The target is hemerythrin from Burkholderiales.

Target sequence: MDNIYEALRESHDLQRKLCRQLVRIKPEDPRAQEIYRELRIELAAHAAAEERFLYAPILLDDLGLKPSRHALSEHHEIDECVEALGEARDNPKAWPELAKKLSHEVHHHLKEEETKFFQLSGKILSELQKSSLAGKYRRDLKRMRGVVA

Starting antibody Fv, with each chain numbered sequentially: VH: EVQLQESGPSLVKPSQTLSLTCSVTGDSTTRDPWSWIRKFPGNKLEYMGYIIQLDFTYYHPSLKSRISITRDTSKNQHYLQLSSVTTEDTATYYCANGRLTYWGEGTLVTVSA VL: DIVLTQSPATLSVTPGDSVSLSCRASQSVSNWFHWYQQKSHESPRLLIKYALIRSSGIPSRFSGSGSGTDFTLSINSVETEDFGMYFCQQRESKPRTFGGGTKLEIK

Predicted complex (target, then binder):
Amino acid sequence: MDNIYEALRESHDLQRKLCRQLVRIKPEDPRAQEIYRELRIELAAHAAAEERFLYAPILLDDLGLKPSRHALSEHHEIDECVEALGEARDNPKAWPELAKKLSHEVHHHLKEEETKFFQLSGKILSELQKSSLAGKYRRDLKRMRGVVA
Amino acid sequence: EVQLQESGPSLVKPSQTLSLTCSVTGDSTTRDPWSWIRKFPGNKLEYMGYIIQLDFTYYHPSLKSRISITRDTSKNQHYLQLSSVTTEDTATYYCANGRLTYWGEGTLVTVSA
Amino acid sequence: DIVLTQSPATLSVTPGDSVSLSCRASQSVSNWFHWYQQKSHESPRLLIKYALIRSSGIPSRFSGSGSGTDFTLSINSVETEDFGMYFCQQRESKPRTFGGGTKLEIK
């Protein structure tokens, strides 16, 4: 049976893959911009859907406040890293360090979510919620990919 | 392009609450943080705090007991409240986006008896 | 809190001079560091982002350098419109802090 954690891990795996590709590729390679674009879209769409269909539901429990505040702060830091890298498009001196920073922040955030945040959310969400939120997240992820593209 | 404009009273008495509104026009995203910054006489800048998605806020620790940043997404406005003001809160108050690439014009608020 | 120390506090120059403004952080802020300009009666304006990148519309005479704890804003051939205040900011650690400013004034 599908659940919200399996749905989120699928996007997380894609994000990690794109981050590894982004860090390896030379800034001057035209594929670098394509990889950056794909990563930007997935990060923004995933964050929006995750905020709506994981973070918001767990905020109805007091136990969810501090973890959700932390996770949202990390989404904000990732957003800033994405913007910083995009603005370095024509600056090959700045690009590699900014790409590494983005990859680091994404990997850190995803690891904390998969090892700690999911366990906490499991104490808050019912089994029915875990299943129903998966469908809602997947539909919103697909919609948001189109919106942010 | 995004434009920001502060509004509110220019004179506030000590012990009252300073209340300001920031009105945002133009292209913005719901995921952008919105910030308040103030500049004291003598040119010192302070990043007061910001509001992000789901109305979570971060406040400068020295202000945490007195500050409130809120927003109304339907009006495209965000608000600053600073309670129990003293003359040391006299400053020019700016609203801005989180990256500080867009700034309001600023509004001088004088705290005086 | 991360303290940013700007030096000098005031820099008096003749138009056409080239100058450097310094900002030192009390601990590393990596590249999460910006420079702002504020002219009289205006709002601050983002000049250099992430230590190295000119913001849109900023003339090429402005450039930034440094990383970690020591940062420099360089202005090649100062123009009369450049006089005003210059502030650095770090965004690596909360609270986000500004330097005390350098006033660039005509000699």
């Amino acid at each position: 049976m599908d659940n919200i954690y399996e749905a989120l891990r699928e996007s997380h795996d894609l994000q990690r893959k794109l981050c590894r590709q982004l860090v390896r590729i030379k800034p001057e390679d035209p594929r670098a911009q394509e990889i950056y674009r794909e990563l930007r879209i997935e990060l923004a769409a995933h964050a929006a859907a995750e905020e709506r269909f994981l973070y918001a539901p767990i905020l109805l429990d007091d136990l969810g406040l501090k973890p959700s505040r932390h996770a949202l702060s990390e989404h904000h830091e990732i957003d800033e890293c994405v913007e910083a890298l995009g603005e370095a498009r024509d600056n090959p001196k700045a690009w590699p360090e900014l790409a590494k920073k983005l990859s680091h922040e994404v990997h850190h955030h995803l690891k904390e979510e998969e090892t700690k945040f999911f366990q906490l959310s499991g104490k808050i969400l019912s089994e029915l919620q875990k299943s129903s939120l998966a469908g809602k997240y997947r539909r919103d992820l697909k919609r948001m990919r189109g919106v942010v593209a | 392009e995004v434009q920001l404009q502060e509004s509110g009273p220019s004179l506030v008495k000590p012990s009252q609450t300073l209340s300001l509104t920031c009105s945002v026009t133009g292209d913005s995203t719901t995921r952008d943080p919105w910030s308040w910054i103030r500049k004291f006489p003598g040119n010192k800048l302070e990043y007061m705090g910001y509001i992000i998605q789901l109305d979570f806020t971060y406040y400068h620790p020295s202000l945490k007991s007195r500050i409130s940043i809120t927003r109304d997404t339907s009006k495209n406005q965000h608000y600053l409240q600073l309670s129990s003001v003293t003359t040391e809160d006299t400053a020019t108050y700016y609203c801005a986006n989180g990256r500080l690439t867009y700034w309001g014009e600023g509004t001088l608020v004088t705290v005086s008896a | 809190d991360i303290v940013l120390t700007q030096s000098p506090a005031t820099l008096s120059v003749t138009p056409g001079d080239s100058v450097s403004l310094s900002c030192r952080a009390s601990q590393s802020v990596s590249n999460w560091f910006h420079w702002y300009q504020q002219k009289s009666h205006e709002s601050p304006r983002l000049l250099i982002k992430y230590a190295l990148i000119r913001s849109s519309g900023i003339p090429s005479r402005f450039s930034g350098s440094g990383s970690g704890t020591d940062f420099t804003l360089s202005i090649n051939s100062v123009e009369t419109e450049d006089f005003g205040m210059y502030f650095c900011q770090q965004r690596e650690s909360k609270p986000r802090t500004f330097g005390g400013g350098t006033k660039l004034e005509i000699k």

All structures and outcomes here are computed from models of the binding interface, not measured.

## Step 1: Three aromatic positions

Heavy-chain p.Phe56Trp is combined with light-chain p.Trp32His and p.Tyr50Pro. Phe56 lies against target Leu59, Leu65, Ser68, Arg69 and Leu72, Trp32 against target Glu80, Cys81 and Lys101, and Tyr50 against target Ala84.

The variant is predicted to lose much of the starting affinity. It cannot be placed reliably on the target, so no single substitution can be blamed. The starting design remains the current lead.

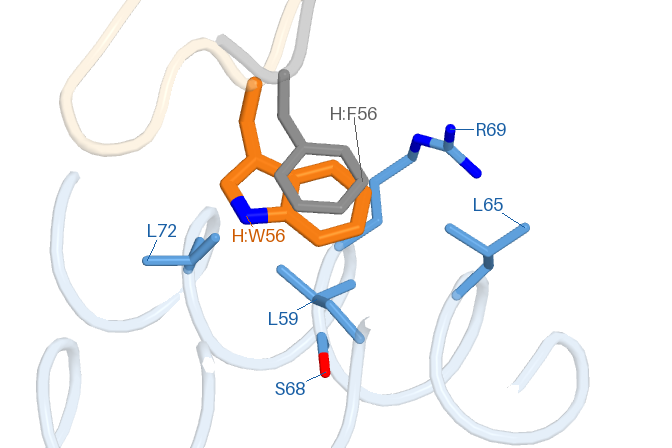
Heavy-chain p.Phe56Trp laid onto the earlier pose, with the old side chain gray, the new one orange, and target Leu59, Leu65, Ser68, Arg69 and Leu72 blue. The close-ups each come from a single predicted structure, whose polar contacts are dashed; only those that persist from model to model count as bonds in the text.

## Step 2: Heavy-chain 98

Heavy-chain p.Gly98His adds a side chain where glycine only grazes target Glu80. In silico, it should leave affinity about the same, and it is not kept.

The histidine meets target His76 and hydrogen-bonds to Glu80, but heavy-chain Gln53 loses its hydrogen bond to target Glu51. The gains and the loss may cancel.

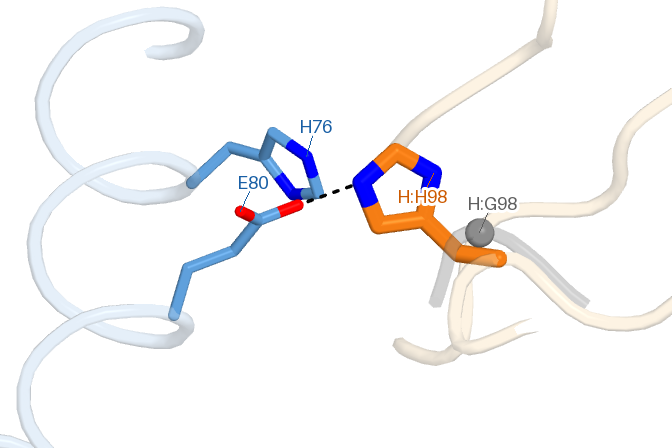
Heavy-chain p.Gly98His with target His76 and Glu80.

## Step 3: Light-chain 32

Light-chain p.Trp32Phe shrinks the ring resting on target Glu80, Cys81 and Lys101. In summary, this is a predicted improvement, and it becomes the current lead.

Phenylalanine keeps the same partners, while new hydrogen bonds link heavy-chain Tyr58 to the target's Arg69 backbone and light-chain Tyr50 to target Glu83. The smaller ring may let both chains settle more favorably.

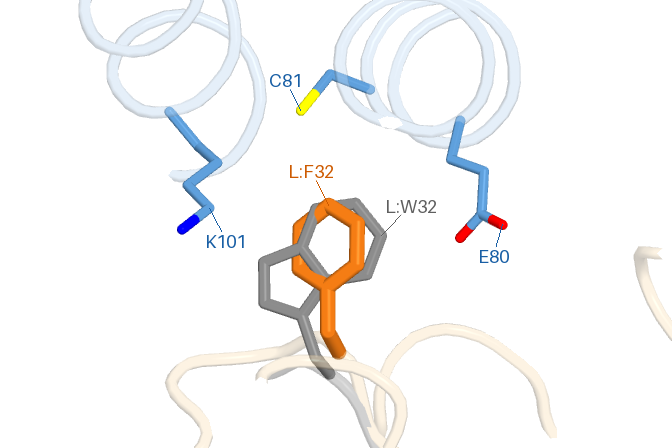
Light-chain p.Trp32Phe with target Glu80, Cys81 and Lys101.

## Step 4: Three polar contacts

Heavy-chain p.Gln53Leu and p.Tyr58Ile accompany light-chain p.Arg91Ser. Gln53 hydrogen-bonds to target Glu51 and His76, Tyr58 bonds to the target's Arg69 backbone, and Arg91 forms a salt bridge with target Glu80.

The computed outcome is a large loss of binding, and the set is dropped. No dependable pose emerges, though removing several polar anchors together is a plausible cause.

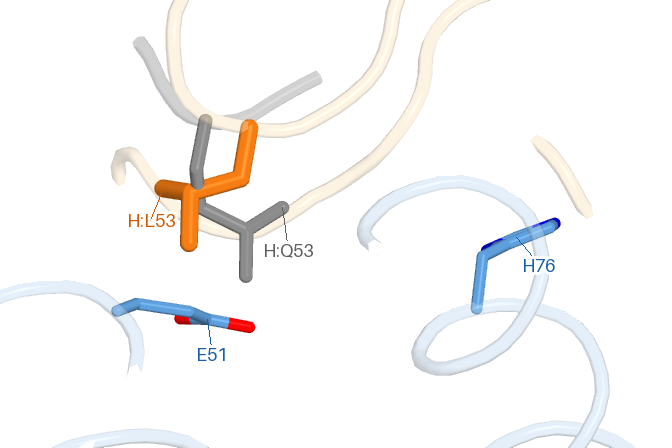
Heavy-chain p.Gln53Leu with target Glu51 and His76.

## Step 5: Light-chain 91

Light-chain p.Arg91Lys changes the positive group paired with target Glu80. Its predicted affinity trails that of the current lead, so arginine stays.

Lysine preserves the salt bridge, but hydrogen bonds elsewhere to target Glu51 and Glu83 disappear. Arginine's longer reach and flat guanidinium group may matter alongside its charge.

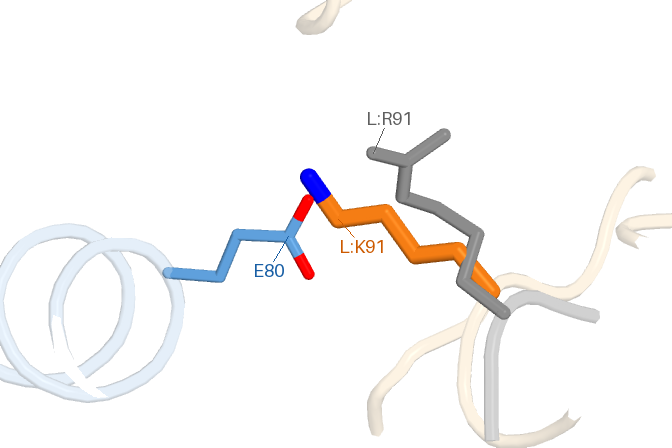
Light-chain p.Arg91Lys with target Glu80.

## Step 6: Heavy-chain 57

Heavy-chain p.Thr57Ser removes a methyl group from a residue whose backbone hydrogen-bonds to target Arg69. The variant is expected to gain affinity and becomes the current lead. Serine makes the same bond, so the contacts do not explain the gain.

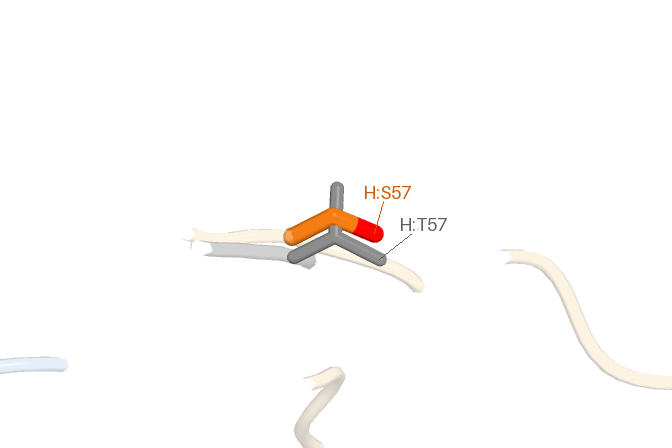
Close-up of heavy-chain p.Thr57Ser.

## Step 7: Ring size at light-chain 32

Light-chain p.Phe32Trp returns the larger ring to where phenylalanine touches target Glu80, Cys81 and Lys101. In silico, this should lower affinity, and phenylalanine is retained.

Tryptophan reaches the same residues, but heavy-chain Phe56 parts from target Ser68. As in step 3, ring size appears to affect how the whole Fv sits.

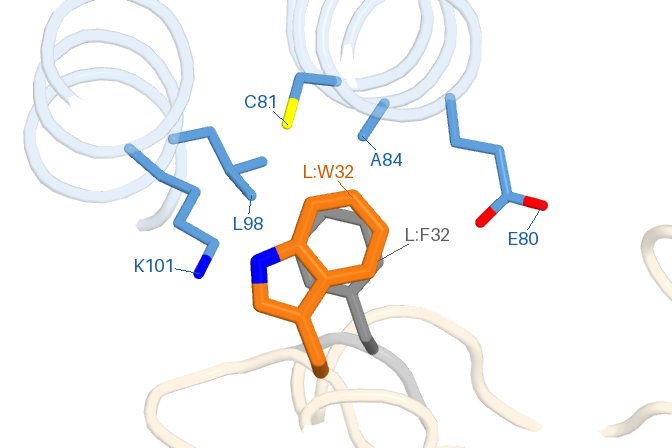
Light-chain p.Phe32Trp with target Glu80, Cys81, Ala84, Leu98 and Lys101.

## Step 8: Light-chain 50, 92 and 94

The light chain receives p.Tyr50Met, p.Glu92Trp and p.Lys94Tyr. Tyr50 hydrogen-bonds to target Glu83, Glu92 pairs with target Lys101, and Lys94 engages target Ser73 and Glu77. The prediction amounts to a major setback, and none is kept.

Methionine touches target Ala84, tryptophan leans on target Lys101, and the new tyrosine finds no stable partner. Nonpolar contact probably cannot repay the lost salt bridges and hydrogen bonds.

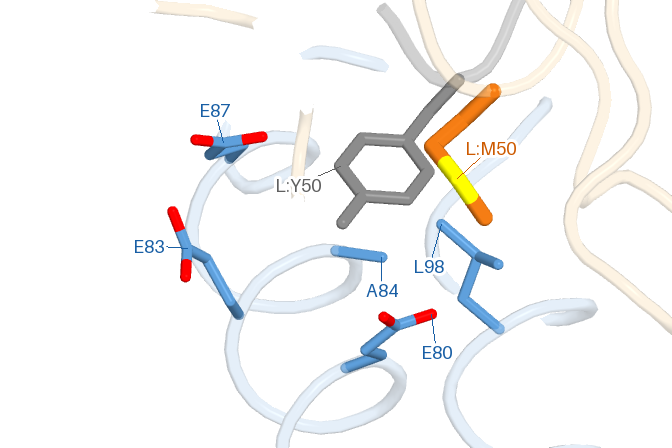
Light-chain p.Tyr50Met with target Glu80, Glu83, Ala84, Glu87 and Leu98.

## Step 9: Both CDR2 loops

Heavy-chain p.Phe56Gln and p.Ser57Asp join light-chain p.Ile53Lys. Phe56 covers the target's leucine-rich patch, the Ser57 backbone bonds to target Arg69, and Ile53 touches target Glu87.

The modelled outcome is a steep loss of binding, leaving the current lead unchanged. The complex is too uncertain to show which contacts fail.

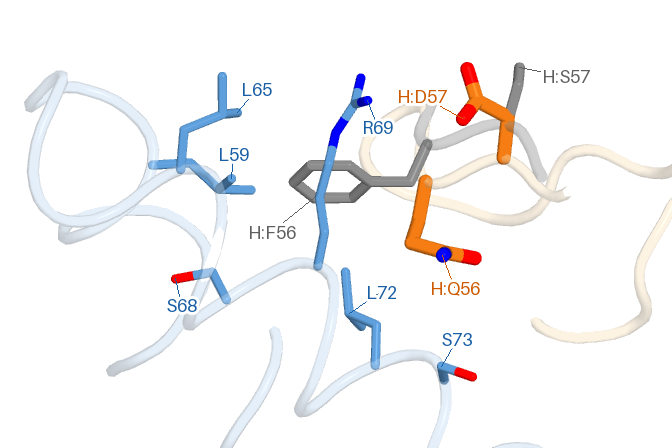
Heavy-chain p.Phe56Gln and p.Ser57Asp with target Leu59, Leu65, Ser68, Arg69, Leu72 and Ser73.

## Step 10: Around target Arg69 and Ser73

Heavy-chain p.Phe56Val and p.Tyr58Trp come with light-chain p.Lys94Val. Both old rings touch target Arg69, Phe56 also covers the nearby leucines, and Lys94 engages target Ser73 and Glu77. Predicted affinity falls far behind that of the current lead, and the set is discarded.

Val56 reaches only target Arg69 and Leu72, while Trp58 and Val94 make no lasting contact. Together these losses seem to outweigh new packing elsewhere.

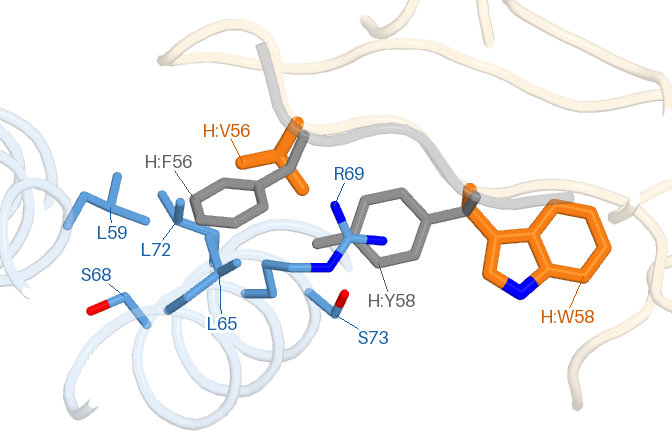
Heavy-chain p.Phe56Val and p.Tyr58Trp with target Leu59, Leu65, Ser68, Arg69, Leu72 and Ser73.

## Step 11: Heavy-chain 99

Heavy-chain p.Arg99Leu replaces an arginine that forms a salt bridge with target Glu83. The variant is predicted to lose affinity and is set aside.

Leucine lies against target Glu80 and Glu83 but cannot balance their charge, which likely makes it a poorer match for this acidic surface.

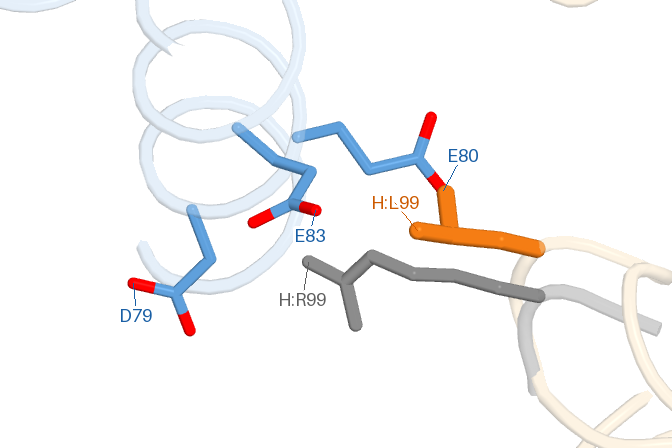
Heavy-chain p.Arg99Leu with target Asp79, Glu80 and Glu83.

## Step 12: Heavy-chain 50

Heavy-chain p.Tyr50Gln replaces a ring that just brushes target Ser73. In silico, the substitution should weaken binding, so tyrosine stays.

Glutamine skims target His76, and light-chain Arg96 even gains a salt bridge to target Glu77. These contacts leave the loss unexplained.

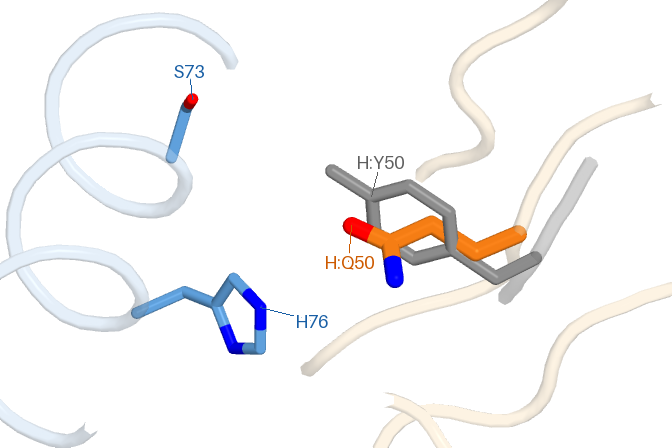
Heavy-chain p.Tyr50Gln with target Ser73 and His76.

## Step 13: Heavy-chain 54

Heavy-chain p.Leu54Val shortens a side chain nestled among target Ala56, Leu59 and Leu72. The computed verdict is a severe setback, and leucine is retained.

The variant has no trustworthy pose. Valine, shorter and branched nearer the backbone, may be unable to fill this hydrophobic site.

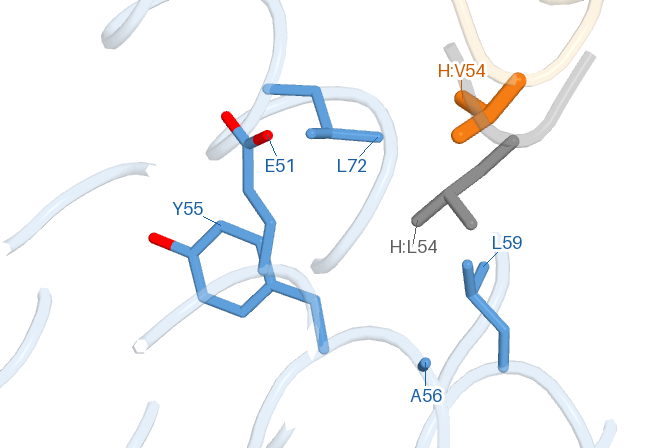
Heavy-chain p.Leu54Val with target Glu51, Tyr55, Ala56, Leu59 and Leu72.

## Step 14: Charge at light-chain 91

Light-chain p.Arg91Ser, now alone, replaces the arginine paired with target Glu80. The predicted outcome is a loss of binding, and the current lead stands.

Serine hardly reaches Glu80, and the salt bridge is gone. With step 5, this suggests that both arginine's charge and its shape count.

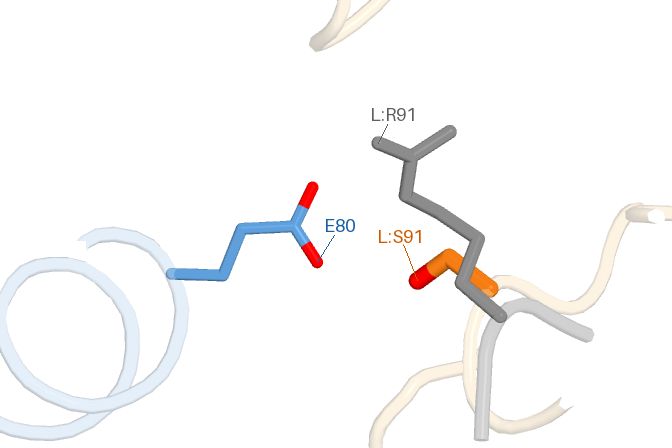
Light-chain p.Arg91Ser with target Glu80.

## Step 15: Light-chain 31

Light-chain p.Asn31Leu alters a residue in only glancing contact with target Leu98. Its modelled affinity exceeds that of the current lead, which it replaces.

Leucine fits against target Ala94, Glu97 and Leu98, and neighboring light-chain Ser30 gains a hydrogen bond to Glu97. The nonpolar side chain probably extends the interface onto an underused stretch of helix.

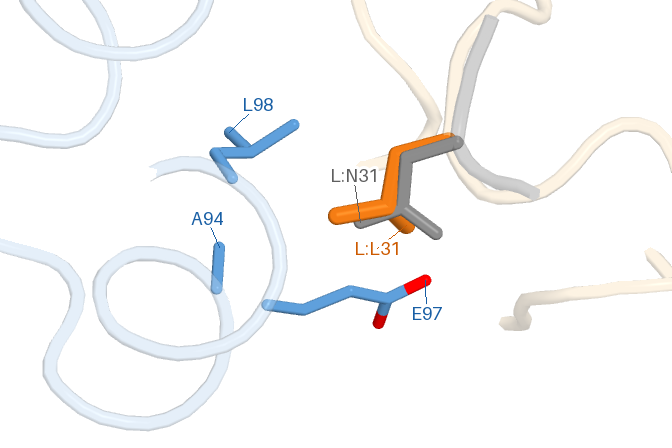
Light-chain p.Asn31Leu with target Ala94, Glu97 and Leu98.

## Step 16: Two charges and a ring

Heavy-chain p.Gln53Lys and p.Arg99Asp are combined with light-chain p.Leu52Phe. Gln53 hydrogen-bonds to target Glu51 and His76, Arg99 pairs with target Glu83, and Leu52 grazes target Asn91 and Ala94. The variant is expected to lose affinity and is not carried forward.

Lys53 gains a salt bridge to target Glu51, and Phe52 meets target Asn91 and Ala94 more fully. However, Asp99 puts negative charge beside target Glu83, and heavy-chain Arg31 loses its bridges to target Glu51 and Asp79. These costs likely dominate.

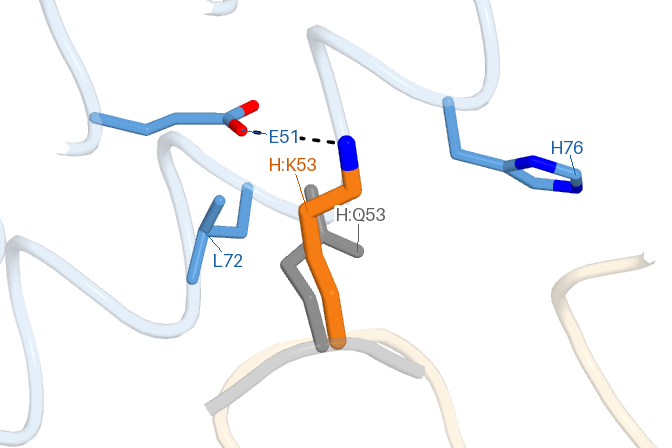
Heavy-chain p.Gln53Lys with target Glu51, Leu72 and His76.

## Step 17: Heavy-chain 33, 56 and 58

The heavy chain receives p.Pro33Ala, p.Phe56Glu and p.Tyr58Ile. Pro33 rests on target His76, Phe56 covers the target's leucine patch and Arg69, and Tyr58 touches target Arg69 and Ser73. In silico, the combination should raise affinity, and it becomes the current lead.

Ala33 and Ile58 make little or no contact, but Glu56 forms a salt bridge with target Arg69, and light-chain Arg96 gains one with target Glu80. Charge pairing may outweigh the lost packing and hydrogen bonds, though no substitution can be credited alone. Since p.Tyr58Ile also appears in step 4, a losing combination need not rule out each of its members.

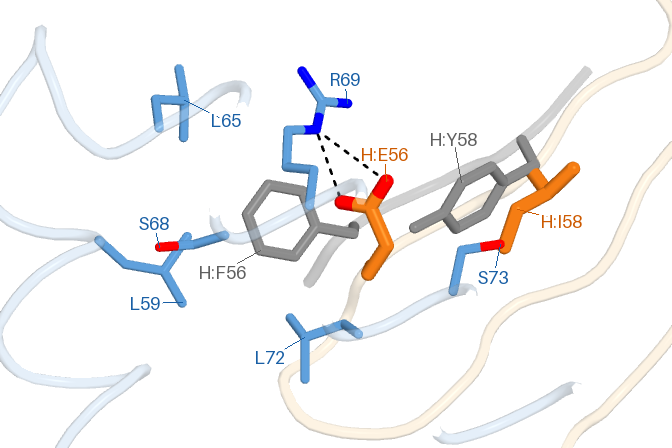
Heavy-chain p.Phe56Glu and p.Tyr58Ile with target Leu59, Leu65, Ser68, Arg69, Leu72 and Ser73.

## What the predictions favor

The best design comes from step 17. It carries heavy-chain p.Pro33Ala, p.Phe56Glu, p.Thr57Ser and p.Tyr58Ile, plus light-chain p.Asn31Leu and p.Trp32Phe. Its interface is confidently modelled, and its predicted binding is far better than the starting design's.

Final sequence: VH: EVQLQESGPSLVKPSQTLSLTCSVTGDSTTRDAWSWIRKFPGNKLEYMGYIIQLDESIYHPSLKSRISITRDTSKNQHYLQLSSVTTEDTATYYCANGRLTYWGEGTLVTVSA VL: DIVLTQSPATLSVTPGDSVSLSCRASQSVSLFFHWYQQKSHESPRLLIKYALIRSSGIPSRFSGSGSGTDFTLSINSVETEDFGMYFCQQRESKPRTFGGGTKLEIK

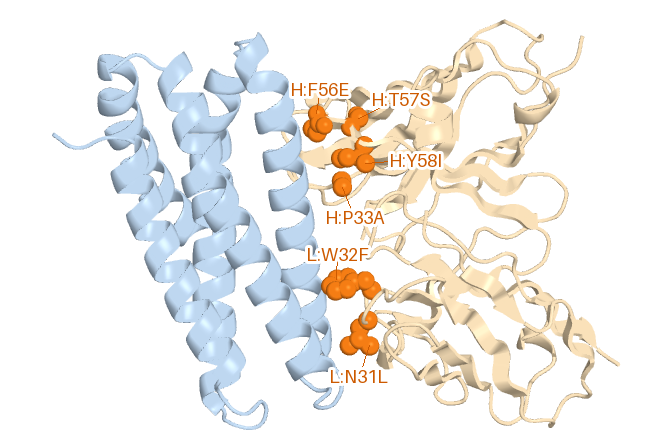
The final complex, with the target pale blue, the binder pale orange and side chains that differ from the start as orange spheres.

The predictions favor positive side chains along the target's acidic helices. Heavy-chain Arg31 faces target Glu51 and Asp79, and heavy-chain Arg99 faces target Glu83. Light-chain Arg91 and Arg96 pair with target Glu80, and light-chain Lys49 with target Glu87. Negative side chains fit opposite the target's basic residues, with heavy-chain Glu56 at Arg69 and light-chain Glu92 at Lys101. Heavy-chain Gln53 and light-chain Lys94 add hydrogen bonds to target Glu51 and Ser73, respectively.

The models also favor nonpolar side chains of well-matched size: leucine at heavy-chain 54 against target Leu59 and Leu72, leucine at light-chain 31 against target Ala94 and Leu98, and phenylalanine over tryptophan at light-chain 32. Heavy-chain Tyr50 and Ser57 are preferred for reasons the contacts do not reveal.

They argue against shortening heavy-chain Leu54, replacing light-chain Arg91 even with lysine, removing the positive charge at heavy-chain 99, or trading several polar contacts for nonpolar bulk at once.